# An antibody Fv against a bacterial lactonase family protein

Let's begin with the surface our antibody covers on a bacterial lactonase family protein: strands bearing hydrophobic side chains, bordered by loops that carry acidic residues. Structures and outcomes here are computed, so every binding verdict is a prediction from a modelled interface.

Target sequence: MTISDADARPRAVLGYLPDGTTNLVFADAQGTSRAVVGVEPDGSTHALFSDRAGKIRTLVGVGADGVPSVSVLNENQGGGSPEAP

Starting heavy chain (HC) and light chain (LC): VH: DVQLQESGPSLVKPSQTLSLTCSVTGDSVTRGYWSWIRKFPGNRLEYMGYVNDSGDAYYNPSLKSRISITRDTSKNQYYLDLNSVTTEDTATYYCANPSYNYWGQGTLVTVSA VL: DIVLTQSPATLSVTPGNSVSLSCRASQSVEHYLHWYQQKSHESPRLLIKFVVNLLSGIPSRFSGSGSGTDFTLSINSVETEDFGMYFCQQLNQNPITFGGGTKLEIK

Backbone model:
Amino acid sequence: MTISDADARPRAVLGYLPDGTTNLVFADAQGTSRAVVGVEPDGSTHALFSDRAGKIRTLVGVGADGVPSVSVLNENQGGGSPEAP
Amino acid sequence: DVQLQESGPSLVKPSQTLSLTCSVTGDSVTRGYWSWIRKFPGNRLEYMGYVNDSGDAYYNPSLKSRISITRDTSKNQYYLDLNSVTTEDTATYYCANPSYNYWGQGTLVTVSA
Amino acid sequence: DIVLTQSPATLSVTPGNSVSLSCRASQSVEHYLHWYQQKSHESPRLLIKFVVNLLSGIPSRFSGSGSGTDFTLSINSVETEDFGMYFCQQLNQNPITFGGGTKLEIK
Repeated sequence: MTISDADARPRAVLGYLPDGTTNLVFADAQGTSRAVVGVEPDGSTHALFSDRAGKIRTLVGVGADGVPSVSVLNENQGGGSPEAP
Repeated sequence: DVQLQESGPSLVKPSQTLSLTCSVTGDSVTRGYWSWIRKFPGNRLEYMGYVNDSGDAYYNPSLKSRISITRDTSKNQYYLDLNSVTTEDTATYYCANPSYNYWGQGTLVTVSA
Repeated sequence: DIVLTQSPATLSVTPGNSVSLSCRASQSVEHYLHWYQQKSHESPRLLIKFVVNLLSGIPSRFSGSGSGTDFTLSINSVETEDFGMYFCQQLNQNPITFGGGTKLEIK
């Protein structure tokens, strides 16, 4: 399911990936995915928030083992470990 | 403790059907997506397909006419059948549920006259 | 099909140094890119999901970055157990495809 703006640009997409992950994706006017919420086949969950360049800046989730995580990434990080504010 | 184990022939002649079994212990084959992935000589990986939790299969279009992936929930197994093999199908075959990071140890299948 | 091109094909490094492995997609895969490691005589192991999401039990010296068509796997202070093959995988669209791999070896 796709919601488009007045210029027919996709802005919200509800669907699933080839691996069976279900997600809801919000894109900006330039087509960059900015917010994603998903459930993966192993039952883990995630929410991703990206900057205008598409770099992920916040990731929250609960793993298949039930362990929650929160990662806050600044533009100098390549991802991975959380950093205190 | 989840284990996946491939079993089947290590040598298959061209034009025959390659049949492999993945035996799963420690989790149910009805949960998640159960895949076959192969690694060719030269380290190229190919995602062949899966069977999902509803029993529906997805196949790589490059294999669609030749491939079948099925499961037997009573034996907790799933299967690969690849028809009309050629020497280009020589590879190490893995059964896997990559989302859970479950992998078999891999089985080398050689297709040779 | 989406082609993933990994470079370099082989990367030699002295343990303790840091490295970056490149994966380039033939068209945008957004953030639907995973990284796998495969050591000699072992099965592949998933390291990172969705560009940046490090799996539980994977050392924090591993990190991922990128978006769209250009992705990087970084290993800070390579350890001897890190040598082996590294593959990227896209799942933005069918068929799911892998990169050709980068071999990380001791210098």

Numbering is sequential along each chain, and residues without HC or LC belong to the target. Initially, the HC touches the loops around Pro18 and Pro41, while the LC lies across Leu17, His46, Ile56 and Leu59. Each mutant is built on the current lead and compared with it.

## HC Y50H and LC E30L/Y32W/V52G

Once these substitutions are in, predicted affinity is lower. Originally, HC Tyr50, LC Glu30 and LC Tyr32 hydrogen-bond to the Pro18 backbone, Ser33 and Asn23, respectively, and LC Val52 touches Ile56. The mutant has no reliable pose, so we cannot tell which change matters.

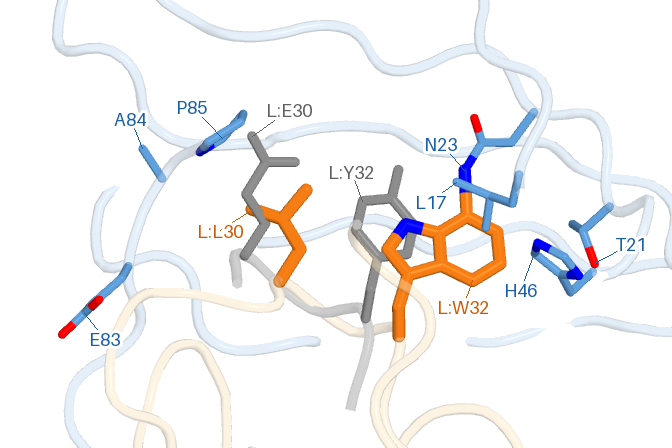
LC Y32W/E30L with target Leu17, Asn23 and His46; old side chains are gray, new ones orange and target residues blue. In every panel, a dashed line is a polar contact in that particular model; the text counts only contacts that most of the models share.

## LC L91N

Bottom line on LC L91N: poorer predicted binding. LC Leu91, in CDR-L3, rests against Leu17. The new pose is uncertain, but a polar amide plausibly suits that hydrophobic neighbour less well.

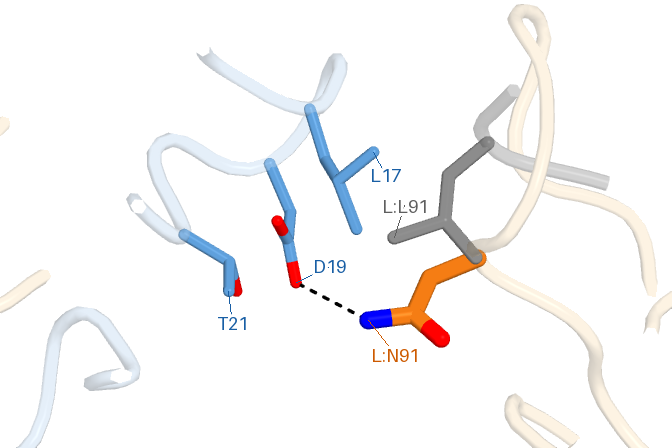
LC L91N beside target Leu17, Asp19 and Thr21.

## HC S99I and LC K49R/F50H/L91I

This variant is predicted to bind more weakly than the current lead. It alters a peripheral HC serine, the LC Lys49 salt bridge to Glu40, and LC packing against His46 and Leu17. Without a trustworthy pose, these effects stay entangled.

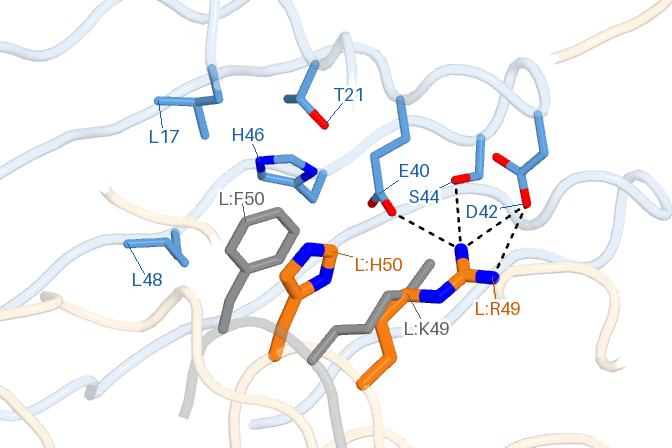
LC F50H/K49R near target Glu40, Asp42 and His46.

## LC F50Y

In this binder, LC F50Y leaves predicted binding about the same. LC Phe50 lies against Glu40 and His46. Tyrosine keeps the aromatic ring, which may explain the tolerance, though its placement is unresolved.

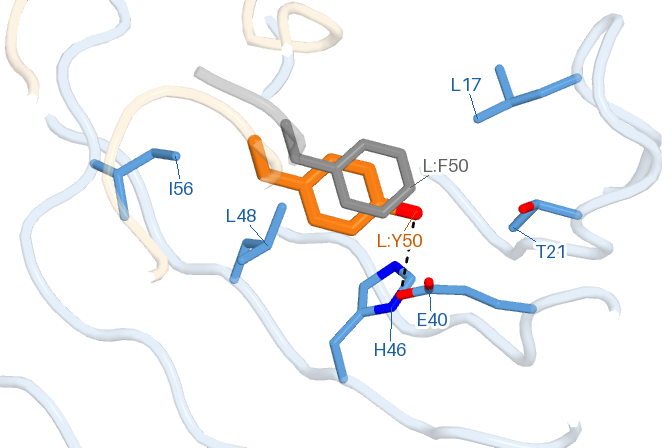
LC F50Y near target Glu40 and His46.

## LC N94Y

With LC N94Y in the sequence, affinity is expected to fall. LC Asn94 sits against Pro18. A bulky ring may fit poorly there, but we have no dependable pose to check.

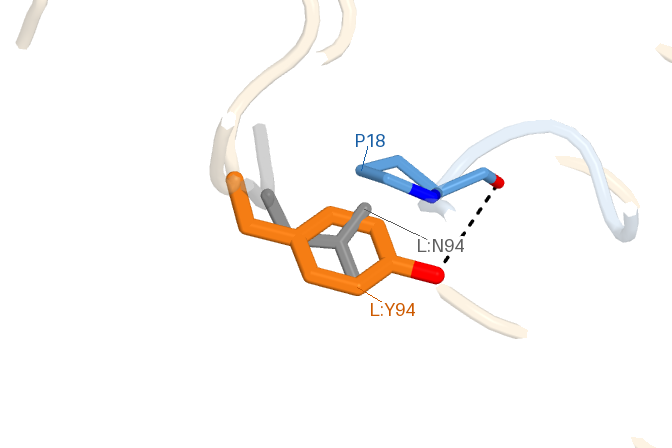
LC N94Y beside target Pro18.

## HC G32R

The verdict on HC G32R: poorer predicted binding. HC Gly32, in CDR-H1, only grazes Pro41. Arginine could crowd or strain the loop, although the modelled complex is too uncertain to say.

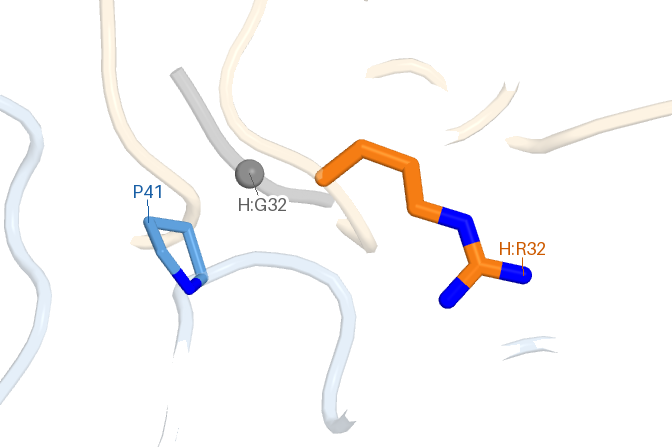
HC G32R beside target Pro41.

## LC V52Y

The LC V52Y variant is expected to bind more weakly. LC Val52, in CDR-L2, nestles against Ile56 and Gly79. No convincing pose emerges; perhaps the site favors valine's compact shape.

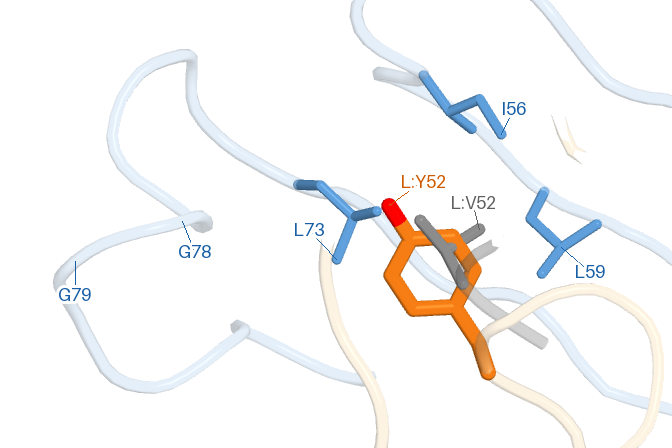
LC V52Y among target Ile56, Leu59, Leu73 and Gly79.

## HC Y100L and LC V52L/L91F/N92D

Here, the combination reduces predicted binding. The original residues touch Asp42, Ile56, Leu17 and, faintly, Pro18, in that order. Their replacements cannot be placed reliably, leaving the loss unexplained.

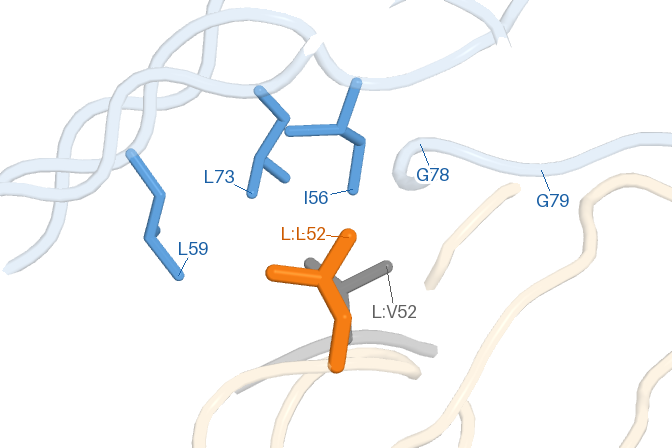
LC V52L among target Ile56, Leu59 and Leu73.

## LC N94L

Once LC N94L is in, predicted affinity drops. The pose is again doubtful, but leucine, like tyrosine, fares worse than asparagine beside Pro18, suggesting that a small polar residue suits this position.

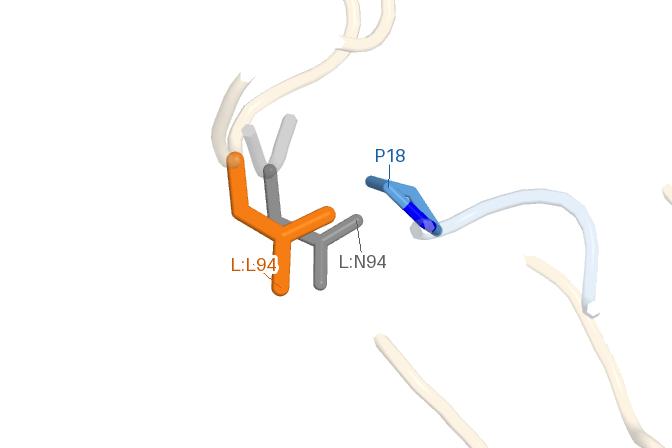
LC N94L beside target Pro18.

## HC Y33R/S99G and LC E30Q/N53Y

Bottom line on this set: greatly improved predicted binding, and it becomes the current lead. HC Tyr33 lies against Asp19, Gly20 and Pro41; arginine gives up Pro41 but hydrogen-bonds to the Pro18 backbone, a bond HC Tyr50 loses. Its positive charge may also suit this acidic loop. LC Tyr53 extends asparagine's Leu59 contact to Gly61 and Ser69.

HC Gly99 remains marginal, and LC Gln30 drops the hydrogen bond to Ser33. The LC framework gains Gln77 contacts while losing a backbone bond to Gly79. No single substitution can take the credit.

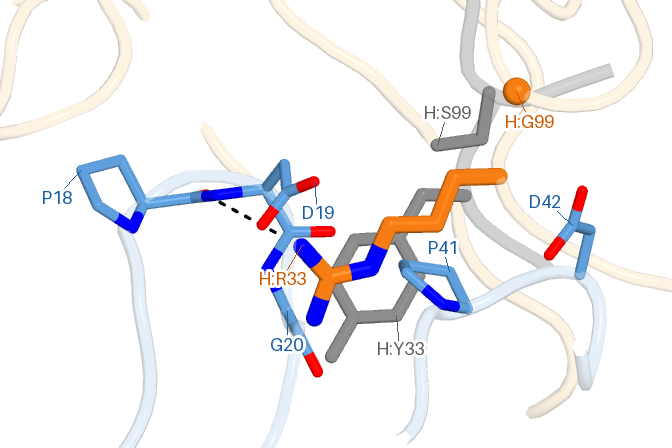
HC Y33R/S99G near target Pro18, Asp19, Gly20 and Pro41.

## LC Q93T/N94L

This variant is predicted to bind more weakly than the current lead. LC position 93 still just brushes Pro18, and LC Leu94 touches it as asparagine does. These contacts don't explain the decline, though it echoes LC N94L alone.

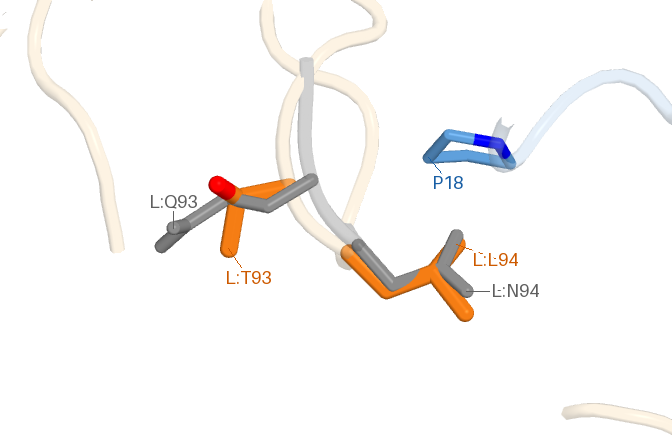
LC Q93T/N94L beside target Pro18.

## LC I96M

In this binder, LC I96M boosts predicted binding, and we carry it forward. In the lead, isoleucine reaches only Pro18; methionine also touches Asp19, although HC Arg33 loses Gly20. The longer, flexible side chain probably follows this loop better.

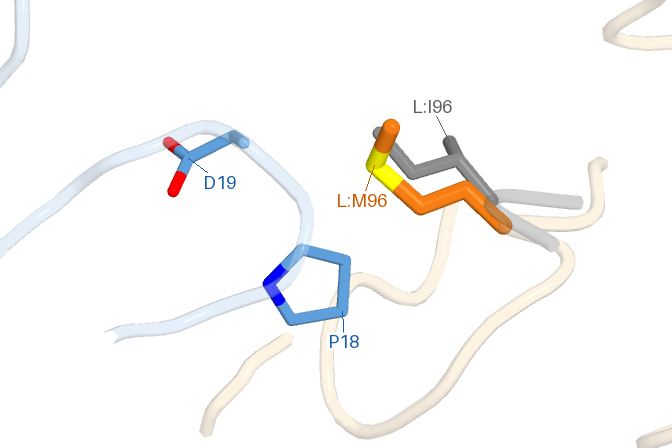
LC I96M beside target Pro18 and Asp19.

## HC G99S

With HC G99S restoring serine, predicted affinity is essentially unchanged. Serine sits more firmly against Pro41, and LC Tyr53 picks up His46, without evident benefit. Glycine stays.

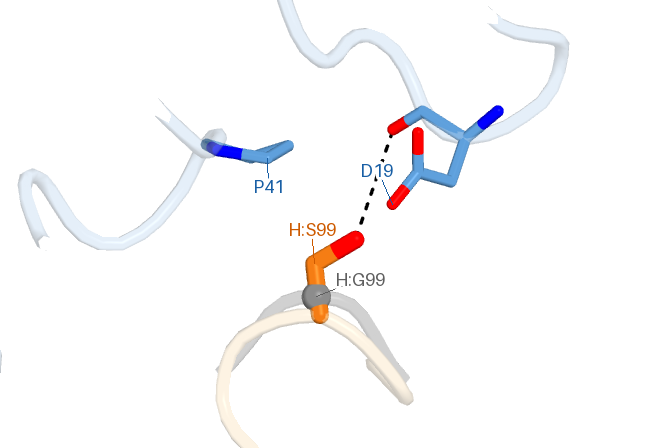
HC G99S near target Asp19 and Pro41.

## LC S56L/N94M

The verdict on this pair: much poorer predicted binding. LC Ser56 hydrogen-bonds to Asp65, which leucine's side chain cannot do. LC Met94 keeps the Pro18 contact, while HC Arg33 loses Asp19. The missing hydrogen bond is a plausible cause, but both substitutions are suspect.

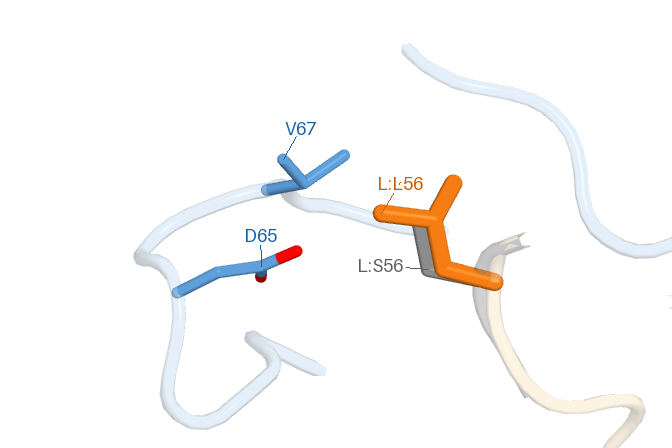
LC S56L near target Asp65 and Val67.

## HC Y50F/Y100I and LC Y32R/Y53A

This variant is expected to bind far more weakly. In the lead, HC Tyr100 hydrogen-bonds to the Pro41 backbone, LC Tyr32 covers Leu17, LC Tyr53 covers Leu59, and HC Tyr50 skims Pro18. Changing them together leaves no credible pose and no identifiable culprit.

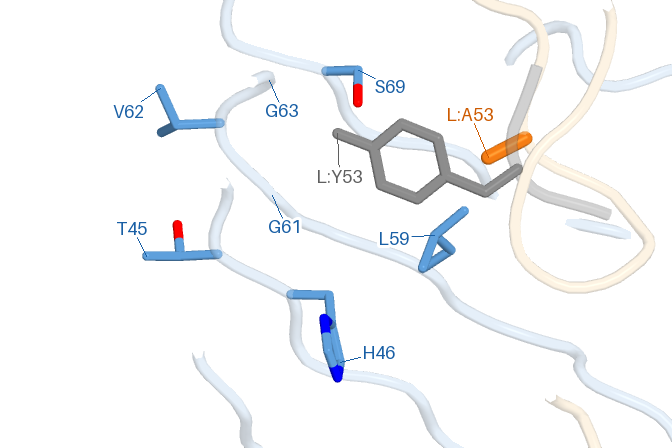
LC Y53A near target Leu59, Gly61 and Ser69.

## LC Y32W/S56L/N92D/N94F

Here, the combination sharply reduces predicted binding. LC Trp32 adds Val25 and Val36 to the Leu17 contact, and LC His31 gains hydrogen bonds, so more contact need not help. LC Leu56 again forfeits the Asp65 bond, and LC Gly66 loses its bond to Gln77. LC Phe94 stays against Pro18, with LC Asp92 at its fringe. We cannot apportion the loss.

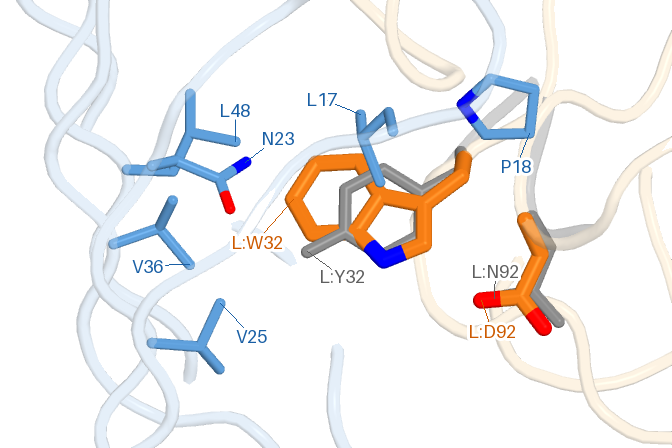
LC Y32W/N92D near target Leu17, Pro18, Val25 and Val36.

## HC Y100K and LC Y53K

Once both lysines are in, predicted affinity is higher, and this mutant becomes the current lead. LC Lys53 keeps Leu59 and trades Gly61 and Ser69 for a salt bridge to Glu40 and a hydrogen bond to Ser44. HC Lys100 still touches Pro41, but loses the backbone bond and Asp42.

Elsewhere, HC Arg33 bonds to the Leu17 backbone and LC Gln30 to Ser33. Positive charge near this acidic patch probably helps, though neither lysine is tested alone.

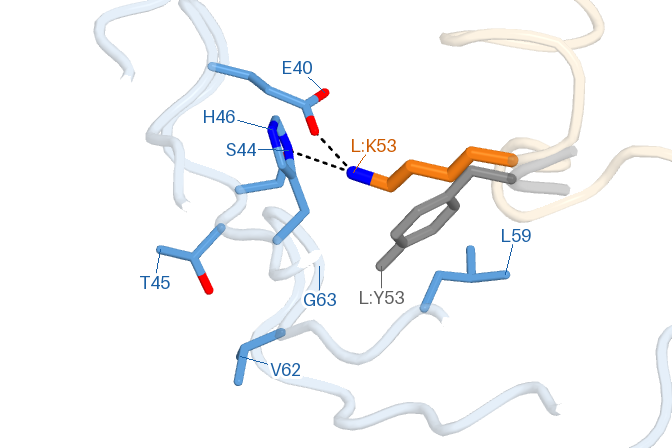
LC Y53K near target Glu40, Ser44 and Leu59.

## HC V29I

Bottom line on HC V29I: predicted binding is about the same. Neither side chain makes lasting contact with the target, and we keep valine.

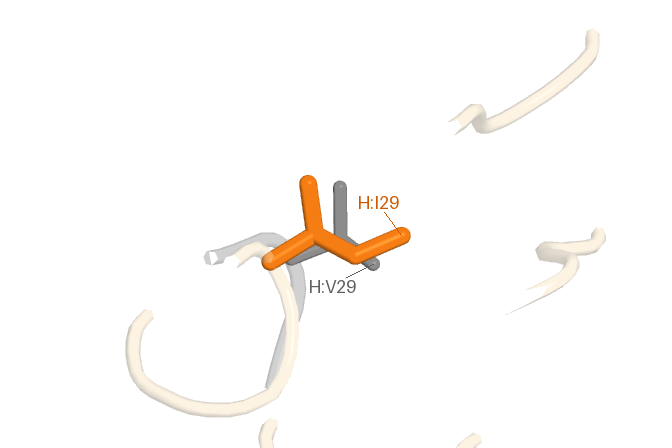
HC V29I, with no target residue close enough to draw.

## What this target wants

Our best design carries HC Y33R/S99G/Y100K and LC E30Q/N53K/I96M. It has a confidently modelled interface and is predicted to bind far better than the start.

Final sequences: VH: DVQLQESGPSLVKPSQTLSLTCSVTGDSVTRGRWSWIRKFPGNRLEYMGYVNDSGDAYYNPSLKSRISITRDTSKNQYYLDLNSVTTEDTATYYCANPGKNYWGQGTLVTVSA VL: DIVLTQSPATLSVTPGNSVSLSCRASQSVQHYLHWYQQKSHESPRLLIKFVVKLLSGIPSRFSGSGSGTDFTLSINSVETEDFGMYFCQQLNQNPMTFGGGTKLEIK

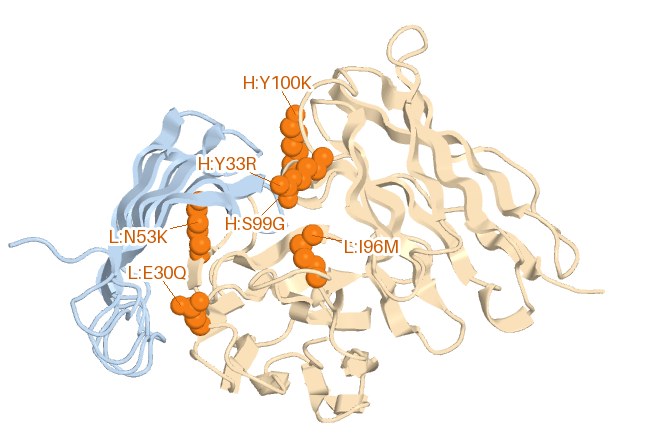
The final complex, with the target pale blue, the binder pale orange and side chains that differ from the start as orange spheres.

The predictions favor positive side chains around the acidic loops: HC Arg33 reaching the Leu17 and Pro18 backbone, HC Lys100 against Pro41, and LC Lys49 and LC Lys53 pairing with Glu40. Most arrive in combinations, so their individual worth is uncertain.

For packing, they favor LC Tyr32 and LC Leu91 on Leu17, phenylalanine or tyrosine at LC 50, compact LC Val52 against Ile56, and flexible LC Met96 along Pro18 and Asp19. The LC framework at positions 65 to 67 adds contacts with Gln77 and the Ala53 loop.

They argue against arginine at HC 32, asparagine at LC 91, tyrosine at LC 52 and larger hydrophobic residues in place of LC Asn94. More tentatively, they favor keeping a small hydrogen-bond donor at LC 56, facing Asp65.